Side-chain recognition between a nanobody and a Streptomyces DUF6233 protein

The starting design is a 121-residue nanobody that sits against a helix, neighbouring strands and loops of a DUF6233 domain-containing protein from Streptomyces. All structures and changes in binding described here are computed, and none has been checked by experiment. Residues are numbered sequentially along each chain, without an antibody numbering scheme.

Target sequence: MNDSSTSRLDMLHFARRIAVQQVEQIDRWIAAEERRETGQAREAASRPPDPDWLIEMGLGGRDPVYVHIGGCHMAGKRSRGVDRDQALRAVTEGIDACPHCRPDTELRVLD

Starting nanobody: QVQLVESGGRLVQTGGSLRLSCAASGDIFSTKIMGWFRQAPGKEREFVAAIMWSIGFDYYADSVAGRFTISRDNAKNTVALQMNSLKPEDTAIYYCAASRSHTSDGGYDYWGQGTQVTVSS

Computed backbone of the complex, before any changes:
Amino acid sequence: MNDSSTSRLDMLHFARRIAVQQVEQIDRWIAAEERRETGQAREAASRPPDPDWLIEMGLGGRDPVYVHIGGCHMAGKRSRGVDRDQALRAVTEGIDACPHCRPDTELRVLD
Amino acid sequence: QVQLVESGGRLVQTGGSLRLSCAASGDIFSTKIMGWFRQAPGKEREFVAAIMWSIGFDYYADSVAGRFTISRDNAKNTVALQMNSLKPEDTAIYYCAASRSHTSDGGYDYWGQGTQVTVSS
């Protein structure tokens, strides 16, 4: 052990203390998010619903990249809501279906 | 062969509005996307707006979103670009373009001759 050193055991205890603090902070964020979601669910019941389908645009906004189910967390920030007929036409005309949310399955576009 | 003819470019003041029109003729049923590009002097040509012909889905470059609106008239085979809240940075030659595919990775297939838009301070 060094004269002024932090031992390996001391470092492990410090790391554990930091991890516990992080877990506690995350627990606080989870609790806050749960309260927010409850309030948002009540508020959302009085709002127009989110779009059922999305078309994601690529970088620069020039090309469609994917069709998504509305609410897909993989949808990029350049996504815009479309109706079912638009989503169906997009997939059948060759715009890729998101491999994560699989709108092609939900639209009943067969393989 | 598709031929595209733009019209409506002119001088306008900052904050003004202008409507560009693009008439398409020829084998127009083969086109999937029609759109607008612009090129300012000394700069590369840049995407402005497009509409997917059969889907009716319109989309825009970030620099013009909320200010410009593209629309189509299938009966007249025309596409229009309504430009509002114009800025000096919008000064450019505006080109109508059309593509036979839903991707533009090889560029658009057909181009008009361009129409000059000048926005004065």

In CDR2, binder I55 lies against target helix residues Q86, R89 and A90, while binder S54 hydrogen-bonds to target R89 and E93. Binder F57 covers target I55, M57, R80 and V82, and binder M52 rests on target P64 and I95. Binder D58 and D62 form salt bridges with target R80 and R78, respectively. Binder F47, Y59 and S104 meet the target loop spanning G61 to D63, and binder H102 reaches target E93 and I95.

Every substitution is in the binder. Each mutant is made from, and compared with, the best design so far, called the reference.

1. With Y59G and D105N, the modelled interface deteriorates. In the reference, Y59 lies against target M57 and R62, while D105 only grazes target D63. The mutant has no reliable pose. Glycine removes the packing surface and loosens the backbone, which may matter, but the substitutions cannot be judged separately.

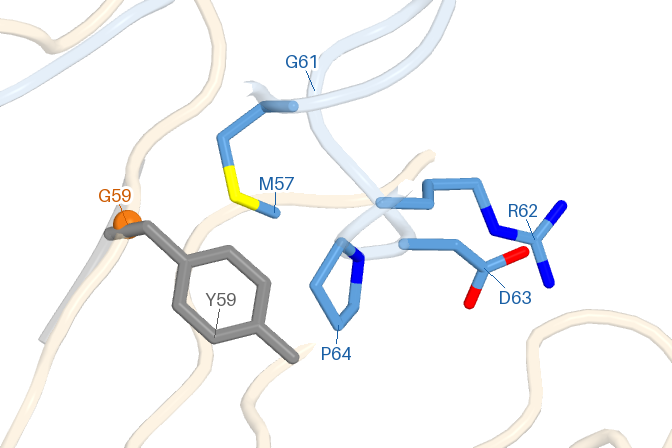
Y59G laid onto the reference pose near target M57, G61 and R62, with the old side chain gray, the new one orange and target residues blue. Only one of the repeated predictions is pictured each time, with dashes for its possible hydrogen bonds; the text goes by what most predictions agree on, which may be fewer bonds.

2. S54L with S104R leaves the modelled interface essentially unchanged. L54 keeps the backbone hydrogen bond to target R89 but meets target E93 by packing instead of hydrogen bonding. R104 gives up serine's bonds to target D63 for a salt bridge with target D96. Gains and losses may cancel, and the reference stays.

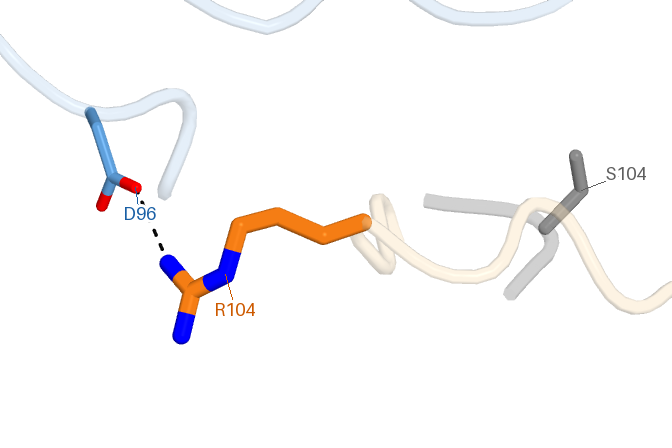
S104R beside target D96, with the old binder laid onto the new pose.

3. The modelled interface deteriorates with S54Y and I55W. A small hydrogen-bonding residue and a compact aliphatic one, both against the target helix at Q86 to E93, become large aromatics. No dependable pose emerges, so crowding at the helix is only an inference.

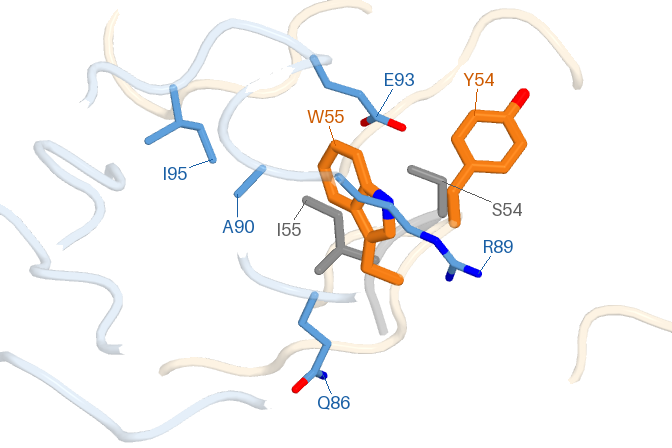
S54Y and I55W laid onto the reference pose near target Q86, R89, A90 and E93.

4. M52L and T103N together improve the modelled interface and are carried forward. L52 stays on target P64 but leaves target I95, and N103 skims target D63 as threonine did. Binder H102 gains contact with target P64 and binder Y59 with target G61. However, binder D58 loses its salt bridge, binder F47 leaves target G61, and binder R72 nears the like-charged target R89. Leucine, being less flexible than methionine, may seat better on proline, though these mixed changes do not clearly explain the gain.

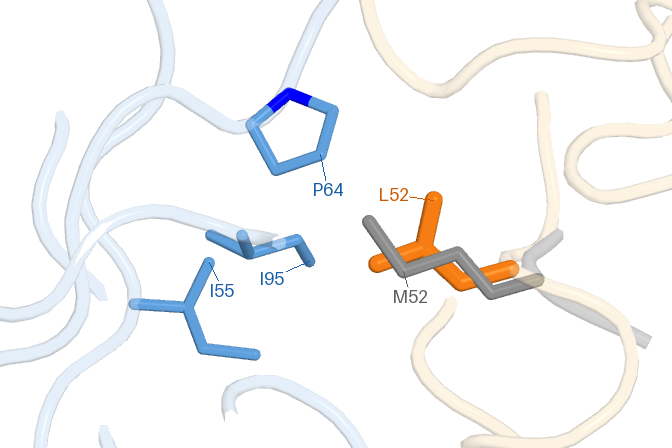
M52L among target I55, P64 and I95.

5. Under S54W and I55M, the modelled interface deteriorates sharply. The serine that bonded to target R89 and E93 becomes a bulky indole, and the branched side chain on the helix becomes a flexible one. The mutant cannot be placed with confidence. As in mutant 3, an aromatic at 54 may be too large, but position 55 changes both times.

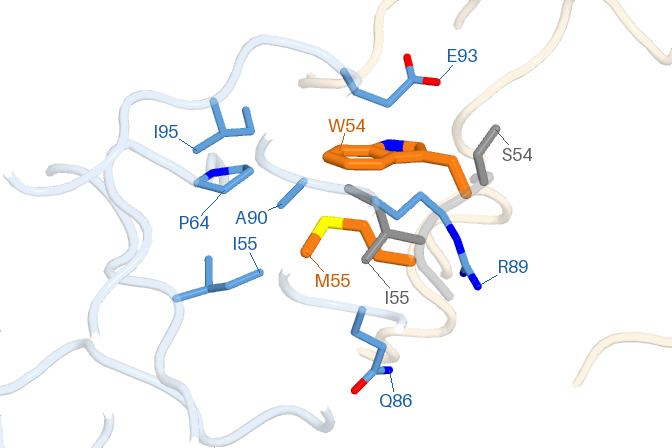
S54W and I55M near target Q86, R89, A90 and E93.

6. I55V with H102K also brings a large deterioration. V55 still covers target Q86, R89 and A90, with a backbone hydrogen bond to Q86. K102 leaves the histidine's position on target P64 and I95 and lies against target E93 and G94. Losing a ring from that nonpolar patch is a plausible cause, although the smaller valine may contribute.

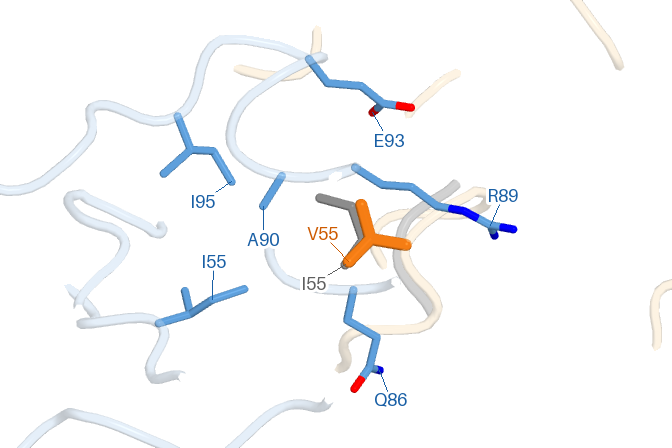
I55V beside target Q86, R89 and A90.

7. Y59R and N103H make the modelled interface deteriorate severely. Y59 had contacted target M57, G61 and R62 and hydrogen-bonded to the R62 backbone, whereas N103 was marginal. No credible pose results. A positive charge may be unwelcome so near target R62 and R80.

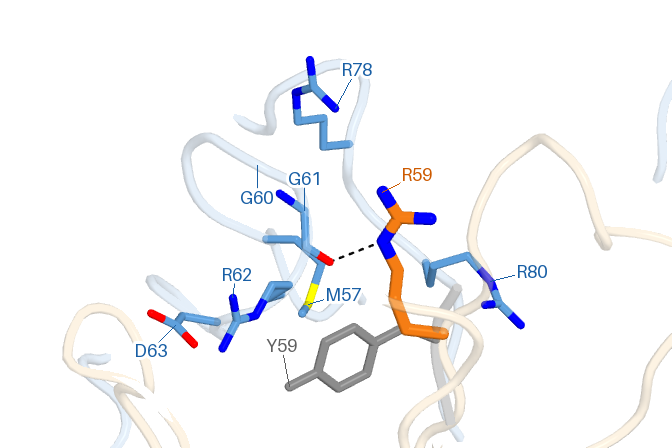
Y59R near target M57, R62, R78 and R80.

8. L52H alone is enough for a large deterioration of the modelled interface. Leucine rested on target P64, and the histidine mutant finds no settled pose. A proline ring offers mainly hydrocarbon surface, which probably suits an aliphatic partner better than a polar imidazole.

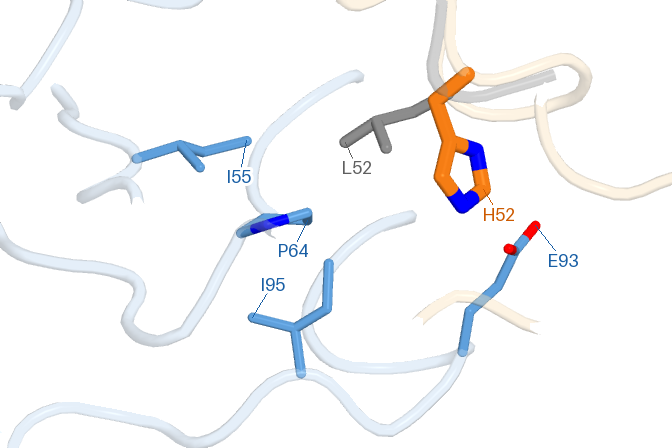
L52H near target P64, E93 and I95.

9. With I55Y, the modelled interface deteriorates greatly. Isoleucine fitted against target A90 and the neighbouring Q86 and R89, but tyrosine yields no trustworthy pose. This single substitution suggests that the helix surface accommodates a compact nonpolar group better than a long aromatic one.

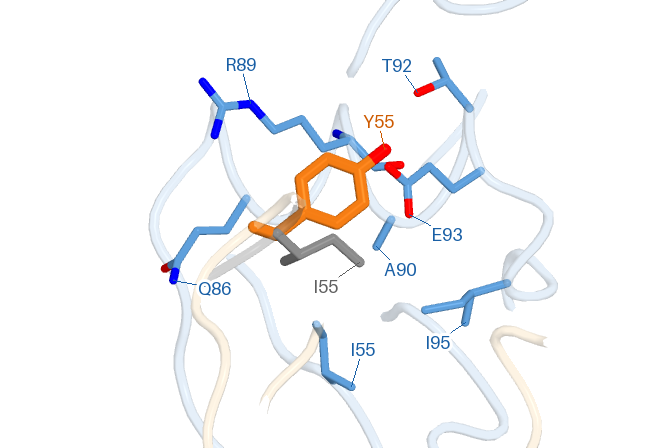
I55Y laid onto the reference pose near target Q86, R89 and A90.

10. A steep deterioration follows Y59Q and G107I. Glutamine replaces the ring lying on target M57, G61 and R62, while isoleucine replaces a CDR3 glycine with no steady contact. The pose is unresolved. Either lost packing or a restricted CDR3 backbone could be responsible.

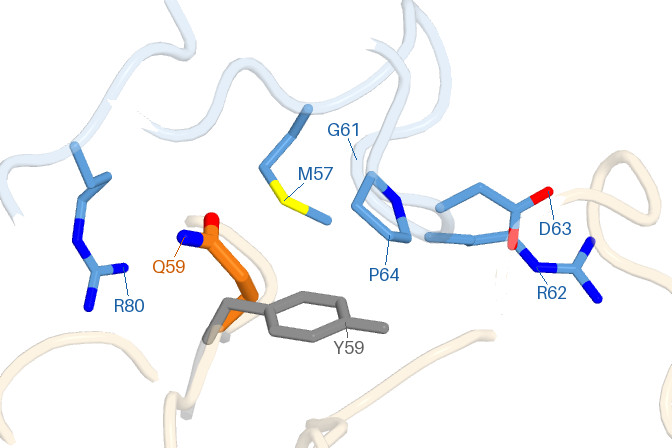
Y59Q laid onto the reference pose near target M57, G61 and R62.

11. Y59S improves the modelled interface and becomes the reference. Serine retains contact with target M57 and hydrogen-bonds to the backbone of target G61, where tyrosine bonded to that of R62. Binder F47 regains target G61, binder F57 gains target M57, and the backbone bond to target Q86 passes from binder G56 to I55. A short hydroxyl side chain may let the target loop settle closer while still holding it, a combination that glycine, arginine and glutamine do not offer.

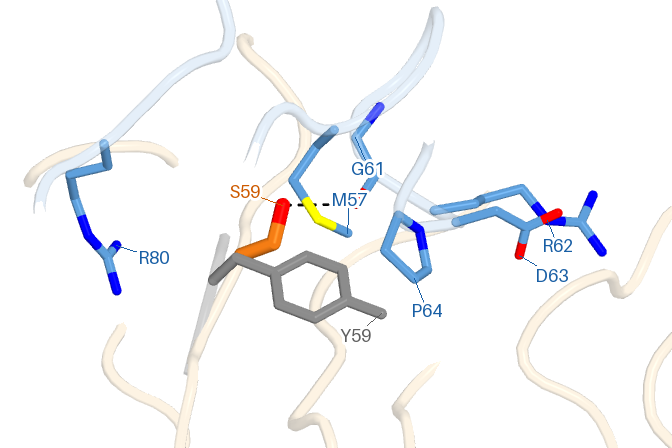
Y59S beside target M57, G61 and R62.

12. When I33T is paired with N103T, the modelled interface deteriorates markedly. I33 brushed target R62, D63 and P64, but T33 has no steady contact, and T103 remains peripheral. Binder H102 also stops packing against target E93, although binder I55 and G56 gain backbone bonds to the helix. I33 may support the interface indirectly, but the return to threonine at 103 could matter too.

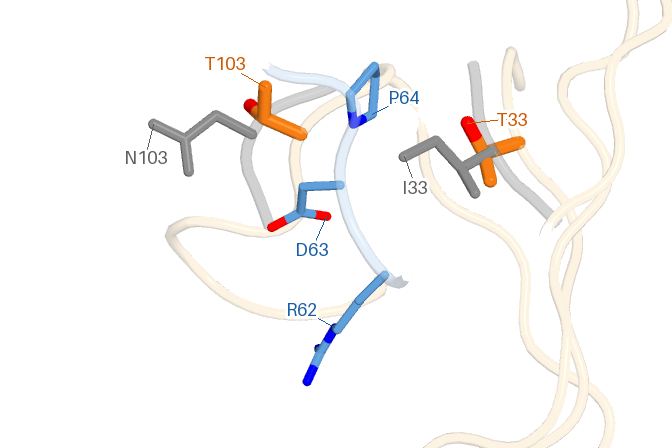
I33T and N103T near target R62, D63 and P64.

13. L52M with D105E causes a large deterioration. Methionine rests on target P64 just as leucine did, and E105 merely grazes target D63, where aspartate had placed a like charge close by. The contacts do not explain the loss, though it agrees with the preference for leucine suggested by mutant 4.

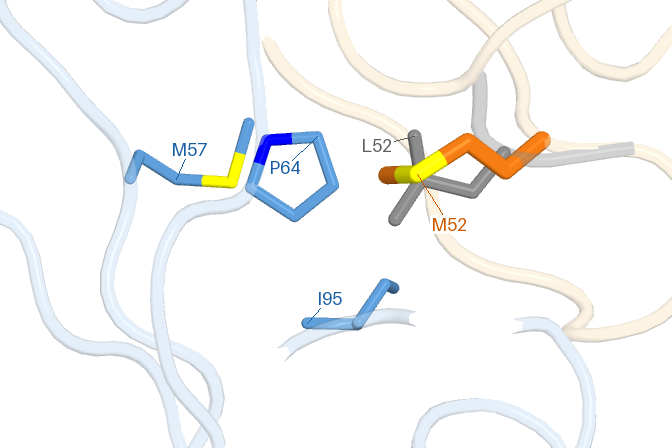
L52M among target M57, P64 and I95.

14. The modelled interface deteriorates heavily with K32R and Y108F. Both substitutions are conservative, and the original residues make only glancing contact, K32 with target E93 and Y108 with target R62. The mutant has no reliable pose, and such light contacts do not reveal why.

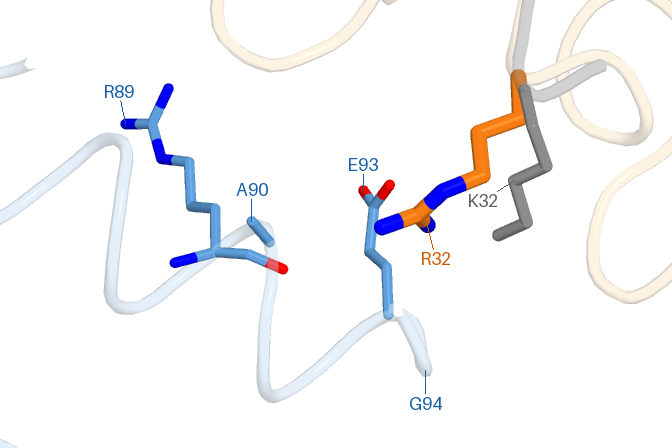
K32R laid onto the reference pose near target R89, E93 and G94.

15. F29S and D105E improve the modelled interface, and both are kept. Position 29 has no steady target contact before or after, so any effect is presumably indirect. E105 again eases the close approach of like charges at target D63, which may help, though neither substitution is tested alone. Since D105E is compatible with improvement here, L52M becomes the likelier cause of the loss in mutant 13.

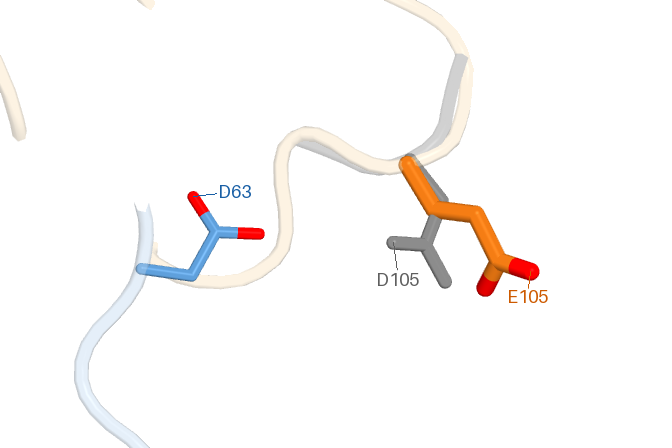
D105E beside target D63.

16. With D58L and S59T, the modelled interface deteriorates substantially. L58 keeps the backbone hydrogen bond to target R80 but cannot form the salt bridge that aspartate makes in this reference. T59 loses serine's bond to target G61 and only brushes target M57. Binder F37 and F47 lose contact with target R62 and G61, respectively, and binder D62 loses its salt bridge to target R78. This whole edge appears to loosen, whichever substitution is responsible.

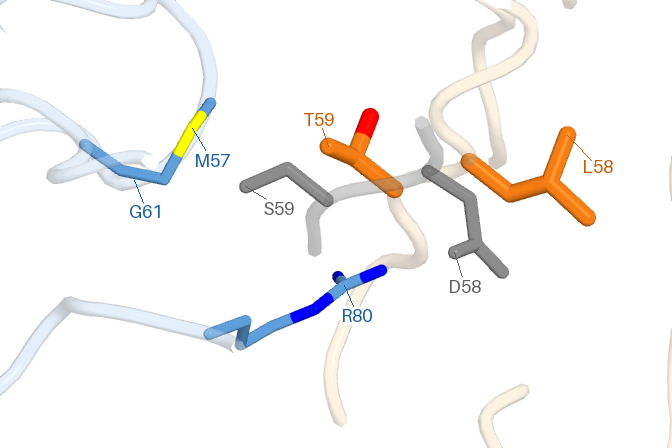
D58L and S59T near target M57, G61 and R80.

17. I55H with G107D produces a severe deterioration. I55 had packed along the target helix and bonded through its backbone to Q86, while G107 skimmed target R62. No dependable pose is found. A polar ring at 55 may fit poorly, as tyrosine seemed to, but the new CDR3 charge could also contribute.

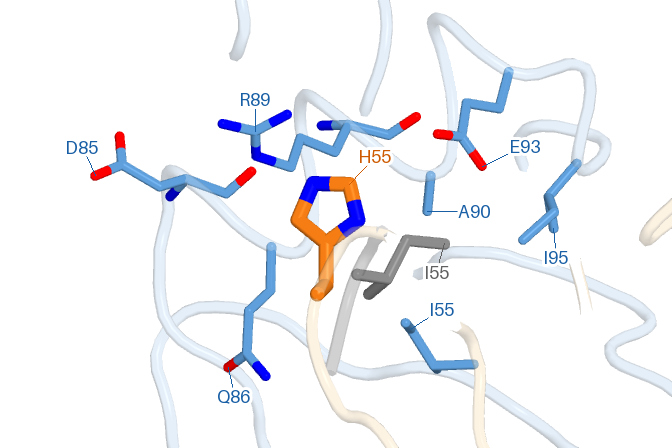
I55H laid onto the reference pose near target Q86, R89 and A90.

18. L52I and G107I lead the modelled interface to deteriorate. I52 still meets target P64, and I107 makes no steady contact. Binder E105 and G106 gain backbone bonds to target D63, but binder S104 loses its backbone bond to target R62, binder F37 leaves that arginine, and binder I55 leaves target A90. Either the shifted branch at 52 or the loss of glycine may disturb the fit.

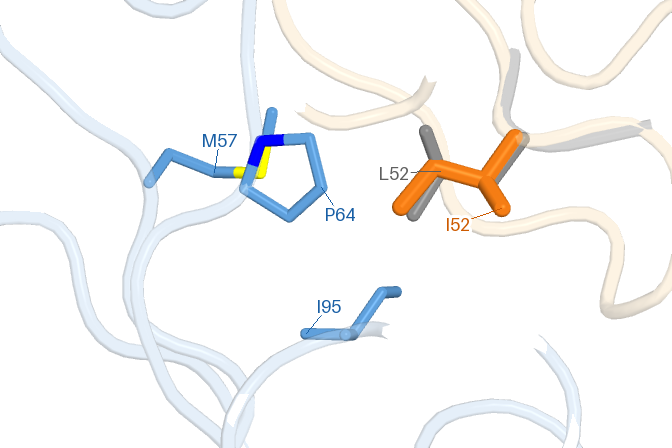
L52I among target M57, P64 and I95.

19. With L52K alone, the modelled interface deteriorates drastically. Leucine's contact with target P64 gives way to an uncertain pose. Burying a charge against proline would be costly, consistent with the result for the polar histidine.

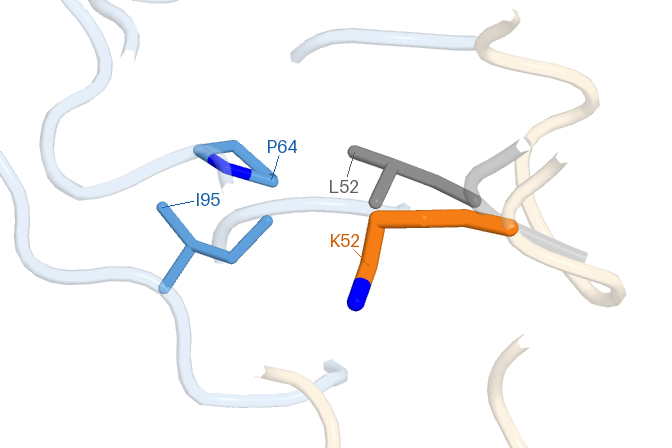
L52K near target P64 and I95.

The best design overall is mutant 15, carrying F29S, M52L, Y59S, T103N and D105E. Its modelled interface is greatly improved over the start, although it is predicted with only moderate confidence.

Final nanobody: QVQLVESGGRLVQTGGSLRLSCAASGDISSTKIMGWFRQAPGKEREFVAAILWSIGFDSYADSVAGRFTISRDNAKNTVALQMNSLKPEDTAIYYCAASRSHNSEGGYDYWGQGTQVTVSS

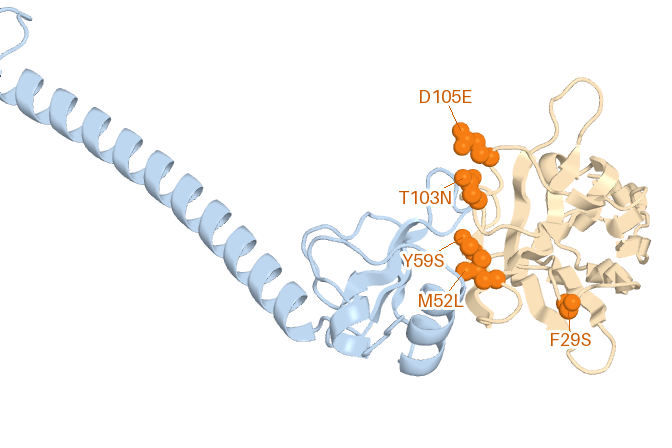
The whole final complex, with the target pale blue, the binder pale orange and side chains that differ from the start as orange spheres.

Against this target, the predictions favor compact nonpolar side chains at the centre: binder L52 on target P64, and binder I55 on target Q86, R89 and A90. Binder F57 supplies an aromatic cover for the target strands, although it is never varied, and the ring of binder H102 spans target P64, E93 and I95. Binder F37 and F47 pack against the target loop at G61 and R62.

Around these, the favored design uses small hydroxyl groups, with binder S59 at the target G61 backbone, S54 at target E93 and S104 at target R62 and D63. Only S59 has its benefit isolated, and the other two can be exchanged together for leucine and arginine with little predicted change. Acidic binder D58 and D62 complement target R80 and R78.

The predictions argue most directly against histidine or lysine at binder position 52 and tyrosine at 55. Paired substitutions also counsel caution with aromatics at 54, long polar side chains at 59, and replacement of binder D58, H102 or G107.